# Reading an Arginine-Rich Loop: A Two-Helix Minibinder on UPF0235 Protein GXY50_01220

## The starting complex

The target was UPF0235 protein GXY50_01220 from a Syntrophomonadaceae bacterium, and the binder was a minibinder of 94 residues. The structures and the direction of every change in binding described here came from computation; no measurement has confirmed them.

Target sequence: MAVSVWQDGICLEIKVQPRSSRNKLVGNQQGIWKVKLTAPPVDGEANQALVSFLADIFGVSKQSVKILRGDTSKLKLVGIHGVSPGQAAEVLENLSGKK

Starting design: SSLMEQFLAIRRENEPEEAFLRAEQMFRDARRRSKDAEVREMLRNAARNALSMLRSYRREVKEGKSPKEVAEKYFEQILDSVKDIEEEMLKKAQ

Predicted complex (target, then binder):
């Protein structure tokens, strides 16, 4: 499972693909979740789009989502408060398998 | 002819700068013919991104990067968008 325990929640390793036609959780390769975002590859915009997207799919506030590492990189470590590993795995499997 | 066929022809038949401009127009033309809101939004994003990629291409070539390598990088991103859009079009047609 590509979901790790972090503080009162989880963390995920995410590779971002900006300039996509839509926002989408693509899937997982070797423990890294791939996320497509419509946002440009401009610092801050892609990060805010990622935070918003993750908050939406996990049903948490944007303040619960933190970019822990890789602020200027396509490969990011993201922490999410208030989500258990089991809840996260279920959400991620449902989204990546449904499309 | 499909968006994939159209873009591959554009890529094959044009220098990179013209290919980006024609790709943008291809997406805009397809959007005019589409009724589905999600497909129309995807086409709008792809058209805007093609122009954004052209600006990035020009900047990177001015910085001394290989025009061929830079163009291919962005063409692969356009291909990815074409695949996503065609998948959604097929889904909506069912």
């Amino acid at each position: 499972m590509a979901v790790s325990v972090w503080q009162d929640g989880i963390c995920l390793e995410i590779k971002v693909q900006p300039r996509s036609s839509r926002n989408k959780l693509v899937g997982n390769q070797q423990g890294i979740w791939k996320v497509k975002l419509t946002a440009p590859p401009v610092d801050g915009e892609a990060n805010q789009a990622l935070v918003s997207f993750l908050a939406d799919i996990f049903g948490v506030s944007k303040q619960s989502v933190k970019i822990l590492r890789g602020d200027t990189s396509k490969l990011k470590l993201v922490g999410i408060h208030g989500v258990s590993p089991g809840q996260a795995a279920e959400v991620l499997e449902n989204l990546s398998g449904k499309k | 002819s499909s968006l994939m066929e159209q873009f591959l022809a554009i890529r094959r038949e044009n220098e990179p700068e013209e290919a980006f401009l024609r790709a943008e127009q291809m997406f805009r033309d397809a959007r005019r013919r589409s009724k589905d809101a999600e497909v129309r939004e995807m086409l709008r994003n792809a058209a805007r991104n093609a122009l954004s990629m052209l600006r990035s291409y020009r900047r990177e070539v001015k910085e001394g990067k290989s025009p061929k390598e830079v163009a291919e990088k962005y063409f692969e991103q356009i291909l990815d968008s074409v695949k996503d859009i065609e998948e959604e079009m097929l889904k909506k047609a069912q």

In the starting model, the binder laid its helices 3 and 4 against a target loop, P18 to R22, with strand residues Q17, K24 and K36 and loop residue T38 nearby. This surface was rich in positive charge and exposed backbone.

From helix 3, the binder's E38 formed a salt bridge with the target's R22, while M42 packed against S21 and R22. N45 and N49 hydrogen-bonded through their side chains to the loop's backbone, N45 at S21 and N49 at R19 and S20. S52, M53 and S56 gathered around R19. From helix 4, D80 and D84 formed salt bridges with K36, D80 also hydrogen-bonded to Q17, I85 packed against S21, and E88 joined E38 at R22.

Each design below carried mutations into the incumbent, the best design up to that point. The starting design was the first incumbent.

## The loop backbone and the R22 corner

The first design carried N49W on helix 3 and E87F on helix 4. The modelled interface was essentially unchanged, and the incumbent stayed. N49 had hydrogen-bonded to the backbone of the target's R19 and S20; W49 kept only the bond to S20 but spread over R19, S20, T38, A39 and P40. E87 had lightly touched K24, and F87 had no lasting contact. The tryptophan's broad packing may have offset the lost polar contact.

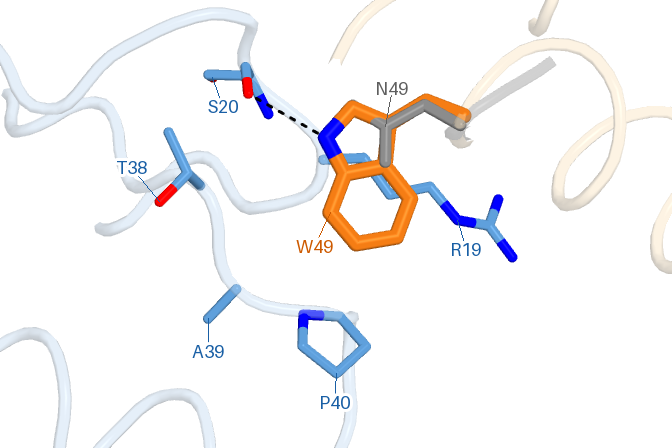
Close-up of N49W, with the old side chain in gray, the new one in orange and the target's R19, S20, T38, A39 and P40 in blue. In every panel, a dashed line is a polar contact in that particular model; some don't hold up in repeat predictions, and the text doesn't count them.

The second design paired N45S on helix 3 with S81L on helix 4. By the model it was far less likely to bind, so the incumbent stayed. S45 lost N45's hydrogen bond to the backbone of the target's S21 and touched only T38. L81 gained packing against S20 and S21, but N49's backbone bonds moved from R19 and S20 to T38, and D80 let go of Q17. The likely lesson is that added greasy contact did not repay the disturbed polar network, although the two mutations cannot be separated.

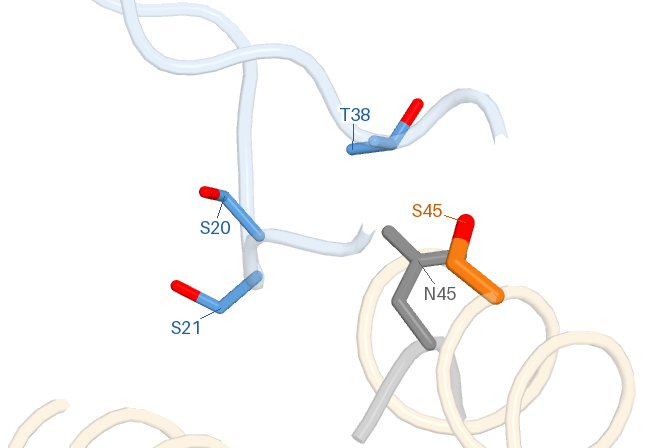
Close-up of N45S, with the target's S20, S21 and T38.

E38Q and E88A together altered both acids facing the target's R22. The modelled interface deteriorated, and the incumbent was kept. Q38 only grazed R22 and A88 did not reach the target, so both salt bridges vanished. Neither new side chain carries a negative charge, which probably explains the weaker prediction at this arginine.

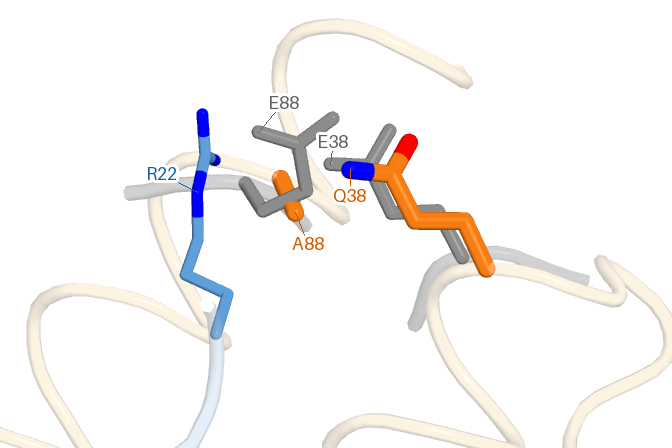
Close-up of E38Q and E88A, with the target's R22.

## Helix 4 beside S21, and position 56

I85M came with K91F, both on helix 4. This design was less likely to bind, by the model, and did not displace the incumbent. I85 had packed against the target's S21; M85 merely brushed it. Residue 91 touched nothing before or after. Both side chains at 85 are nonpolar, so the difference probably lay in shape rather than polarity.

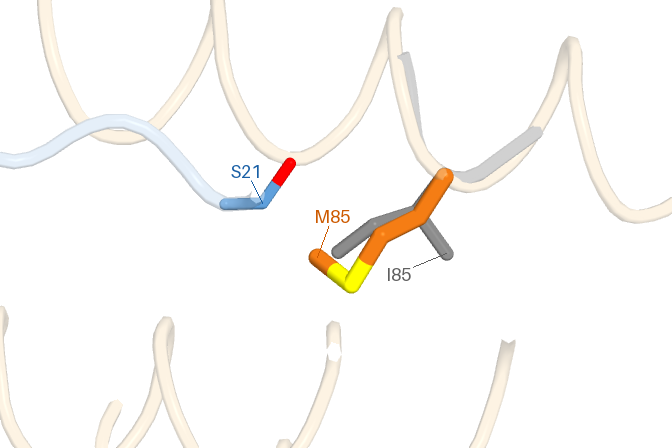
Close-up of I85M, with the target's S21.

S81A and I85Y, again on helix 4, made the modelled interface worse, leaving the incumbent in place. A81 still brushed the target's S21, but Y85 lost its contact altogether. The change also reached helix 3, where E38 lost its salt bridge with R22, M42 its packing on S21, and S52 its backbone hydrogen bond to R19. A new hydrogen bond from D84 to S21 did not compensate. Tyrosine is bulkier than isoleucine and may not have fitted, though S81A could have contributed.

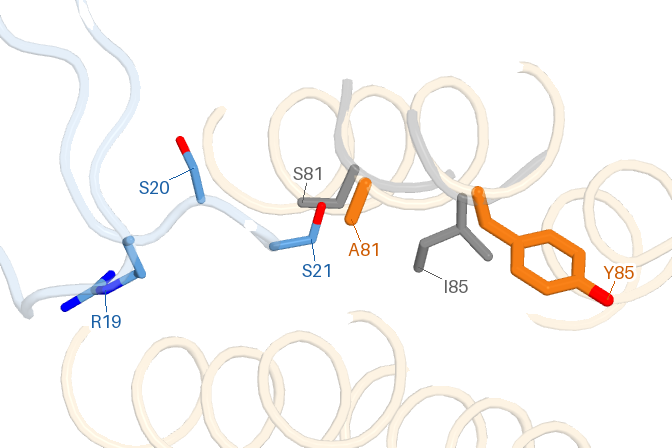
Close-up of S81A and I85Y, with the target's R19, S20 and S21.

The next pair placed lysine on both helices: S56K and E88K. By the model, binding became far less likely, and the incumbent held. S56 had hydrogen-bonded to the target's R19, and E88 had formed a salt bridge with R22. No reliable placement emerged for the new complex, so its contacts cannot be read. Like charges facing each other, lysine against arginine, offer a plausible reason.

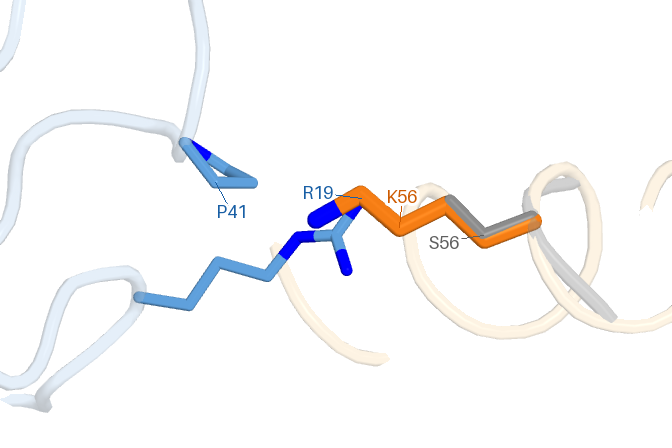
Close-up of S56K, laid onto the earlier design's pose, with the target's R19 and P41.

S56Q was then combined with S81N. The modelled interface improved, and this design became the incumbent. Q56 only skimmed the target's R19, where S56 had made a hydrogen bond. N81, by contrast, hydrogen-bonded to the backbone of R19 and S21 and packed against S20 and S21, where S81 had made only light contact. N49 also gained a bond to the backbone of T38, while S52 lost its backbone bond to R19. The polar amide of N81 probably suited the exposed loop backbone, but the pair alone does not prove which mutation helped.

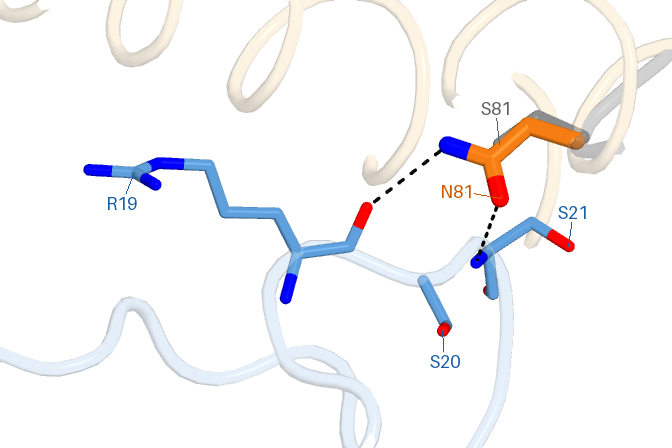
Close-up of S81N, with the target's R19, S20 and S21.

## The centre of helix 3

N49E was joined by N81S, which restored the original serine on helix 4. The design was far less likely to bind, by the model, and was not carried forward. In the incumbent, N49 bonded to the backbone of the target's R19, S20 and T38, and N81 to that of R19 and S21. The new complex had no dependable placement. Glutamate is larger than asparagine and charged, so it may have been a poor substitute there, but the loss of N81 clouds the comparison.

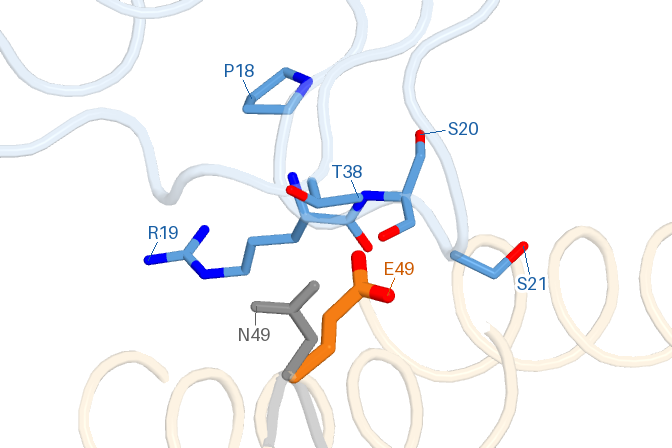
Close-up of N49E, laid onto the earlier design's pose, with the target's P18, R19, S20, S21 and T38.

E41D and Q56M both fell on helix 3. The modelled interface deteriorated sharply, and the incumbent remained. E41 had lightly touched the target's S21, a contact D41 lost; M56, like Q56, only skimmed R19. N49 also lost its bond to the backbone of T38. These small changes do not account for so large a drop.

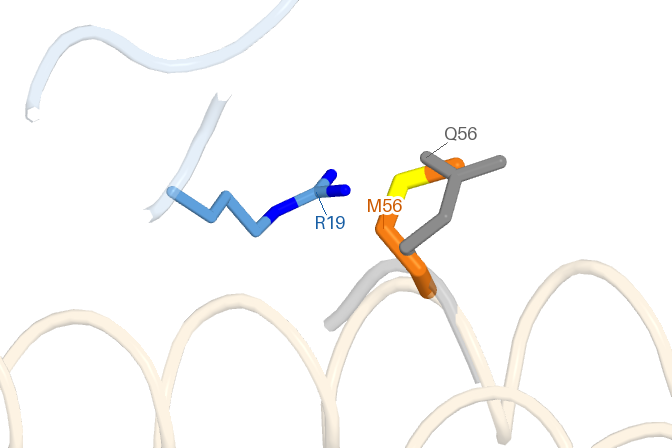
Close-up of Q56M, with the target's R19.

E38S and N49E changed two more helix 3 positions together. By the model this design was far less likely to bind, and the incumbent stayed. The mutations replaced a salt-bridge partner of the target's R22 and the asparagine bonded to the backbone of R19, S20 and T38. Again the complex had no trustworthy placement. Serine's lack of charge at 38 may have contributed, alongside the change at 49.

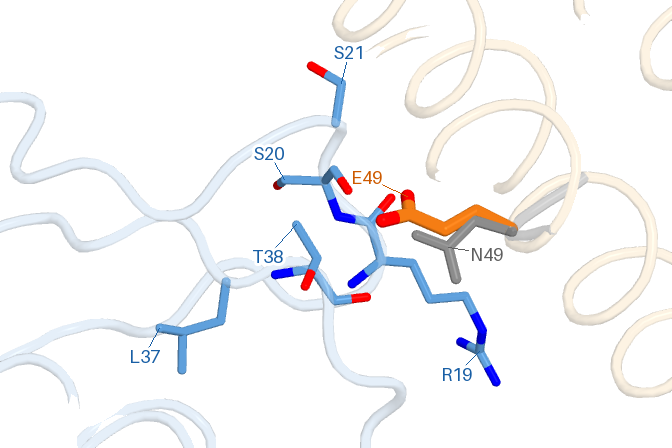
Close-up of N49E, laid onto the earlier design's pose, with the target's R19, S20, S21, L37 and T38.

## Around R19

N49I and M53F put two nonpolar side chains on helix 3. The modelled interface became worse, and the incumbent was retained. I49 packed against the target's R19 and S20 but made none of N49's hydrogen bonds to the backbone. F53 packed on R19 much as M53 had, while N45 lost its contact with T38. Isoleucine's inability to hydrogen-bond through its side chain is the likeliest reason.

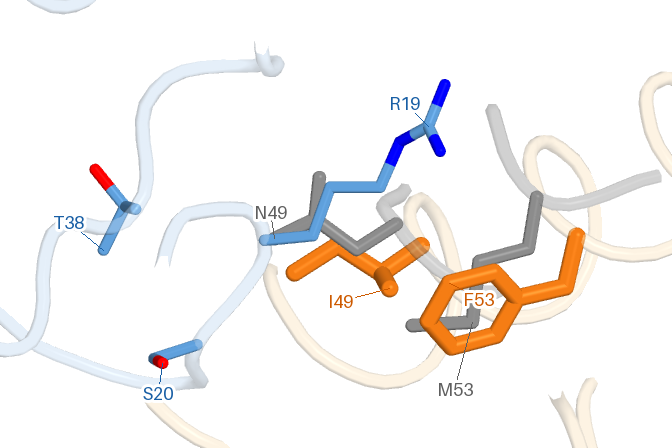
Close-up of N49I and M53F, with the target's R19, S20 and T38.

Q56S returned position 56 to serine, alongside K91M on helix 4. The model saw no real difference, so the incumbent stayed. S56 regained a hydrogen bond to the target's R19, and S52 recovered its backbone bond there, but N49 lost its bond to the backbone of T38. Residue 91 remained out of contact. Because N81 was still present, the result suggests that N81, rather than Q56, had supplied most of the earlier gain.

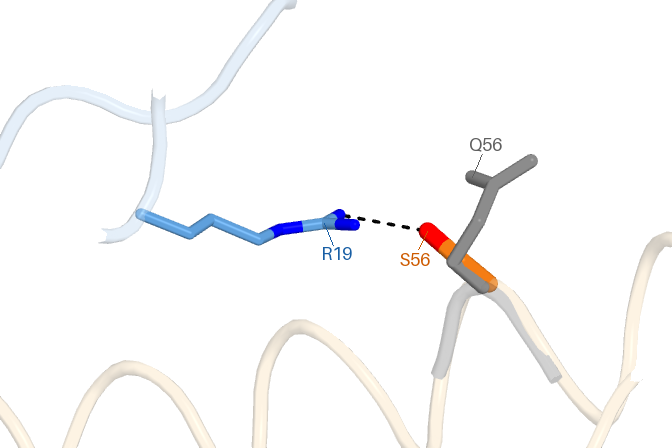
Close-up of Q56S, with the target's R19.

M53Y on helix 3 was paired with E88D on helix 4. This design was far less likely to bind, by the model, and the incumbent held. Y53 still packed on the target's R19 and added a hydrogen bond to its backbone; D88 preserved the salt bridge with R22, and E87 gained one with K24. Against that, N49 lost its bond to T38, S52 its side-chain bond to R19, and N81 its bond to the backbone of R19. The contacts are too mixed to explain the size of the decline.

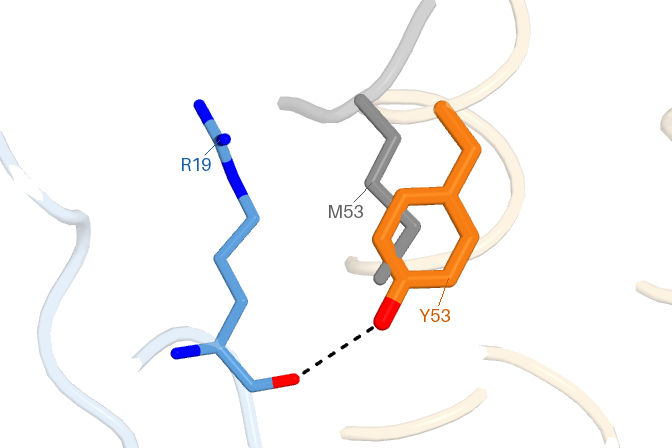
Close-up of M53Y, with the target's R19.

## Outside the contact surface

S66D lay in a loop of the binder and K73E on helix 4. The modelled interface was practically unaltered, and the incumbent remained. Neither position had a lasting target contact before or after mutation, which probably explains the neutral result.

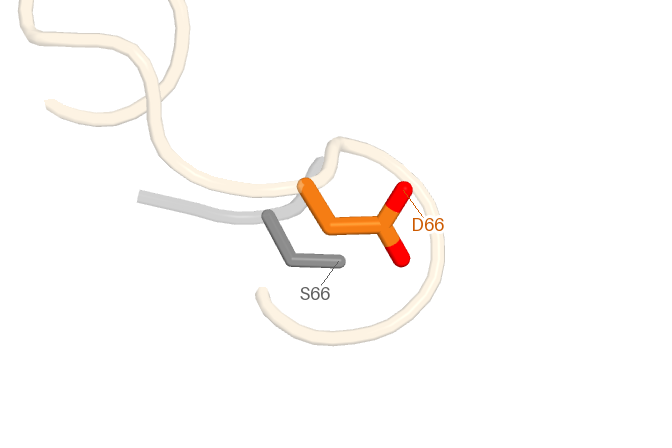
Close-up of S66D, where no target residue is close enough to be drawn.

## The acidic edge and the R19 pocket

Q56N on helix 3 was combined with D84I on helix 4. By the model, binding became far less likely, and the incumbent was kept. Q56 had only skimmed the target's R19, whereas D84 had formed a salt bridge with K36. The new complex could not be placed reliably. Isoleucine cannot pair with a lysine's charge, a likely part of the loss.

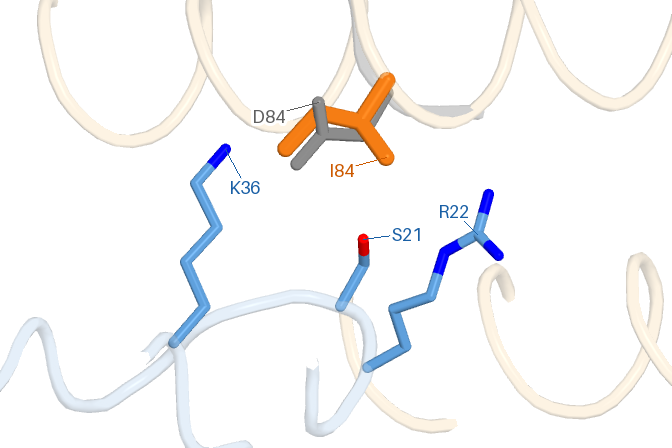
Close-up of D84I, laid onto the earlier design's pose, with the target's S21, R22 and K36.

M53F and Q56D both faced the target's R19 from helix 3. The modelled interface improved, and this design became the incumbent. F53 continued to pack on R19, while D56 formed a salt bridge with it in place of Q56's glancing contact. E87 also gained a salt bridge with K24, although N49 lost its bond to the backbone of T38 and N81 its bond to that of S21. The opposite charges of aspartate and arginine probably helped, but the contribution of F53 was not isolated.

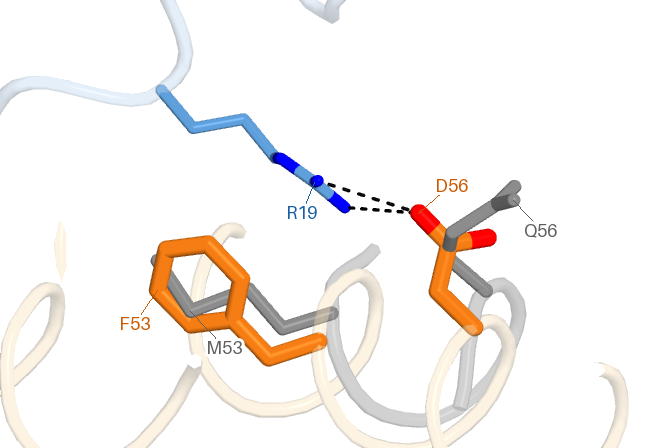
Close-up of M53F and Q56D, with the target's R19.

E38W and D84G removed an acid from each helix. The modelled interface deteriorated severely, and the incumbent stayed. W38 made no lasting contact in place of E38's salt bridge with the target's R22, and G84 only grazed S21 where D84 had paired with K36. The loss of two opposite-charge pairs is the probable reason.

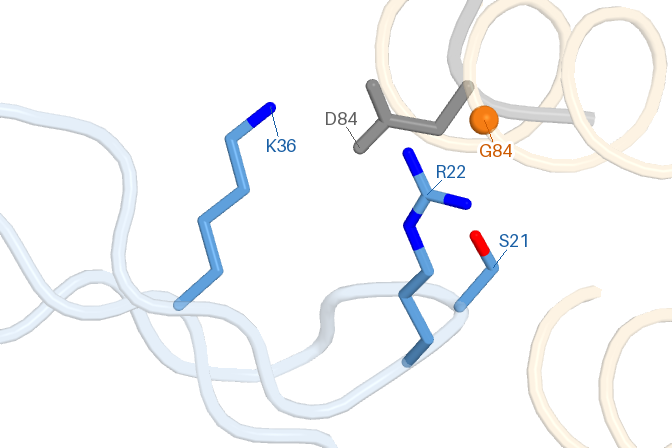
Close-up of D84G, with the target's S21, R22 and K36.

## The best complex and what this target wants

The best design overall was the one that introduced M53F and Q56D while retaining N81. It differed from the starting design by M53F, S56D and S81N, and by the model it was far more likely to bind.

Final design: SSLMEQFLAIRRENEPEEAFLRAEQMFRDARRRSKDAEVREMLRNAARNALSFLRDYRREVKEGKSPKEVAEKYFEQILDNVKDIEEEMLKKAQ

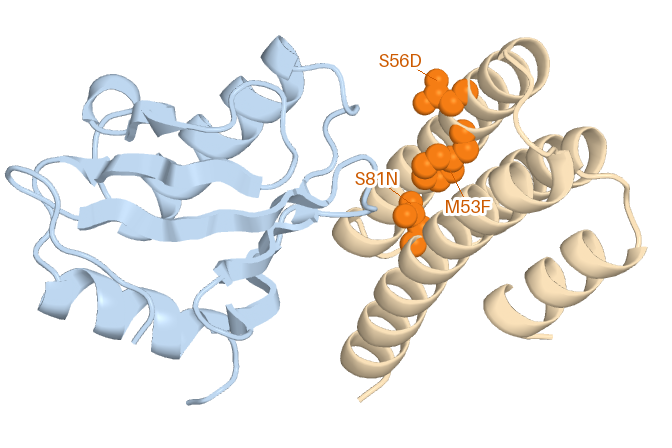
The whole final complex, with the target in pale blue, the binder in pale orange and the side chains that differ from the start as orange spheres.

The predictions favor a binder that meets this target's positive charges with acids. E38 and E88 served R22, D80 and D84 served K36, and D56 served R19. Replacements at 38 and 84 always accompanied poorer predictions, though never alone. At 88, even aspartate, which kept the salt bridge, appeared in a much poorer pair, so glutamate remains the safer choice. Lysine facing these arginines is best avoided.

The loop backbone favors side chains that can hydrogen-bond. Asparagine suited positions 45, 49 and 81, with the evidence at 81 strengthened by the design that restored S56. At 49, tryptophan was tolerated alongside E87F, while isoleucine and glutamate appeared only in poorer designs.

Nonpolar contact has a narrower role. I85 was favored beside S21 over methionine or tyrosine, and position 53 accepted phenylalanine over R19 when D56 was present. Tyrosine at 53 remains doubtful because it was tried only with E88D. The predictions therefore favor keeping the polar and charged network intact and adding bulk only where it leaves that network undisturbed.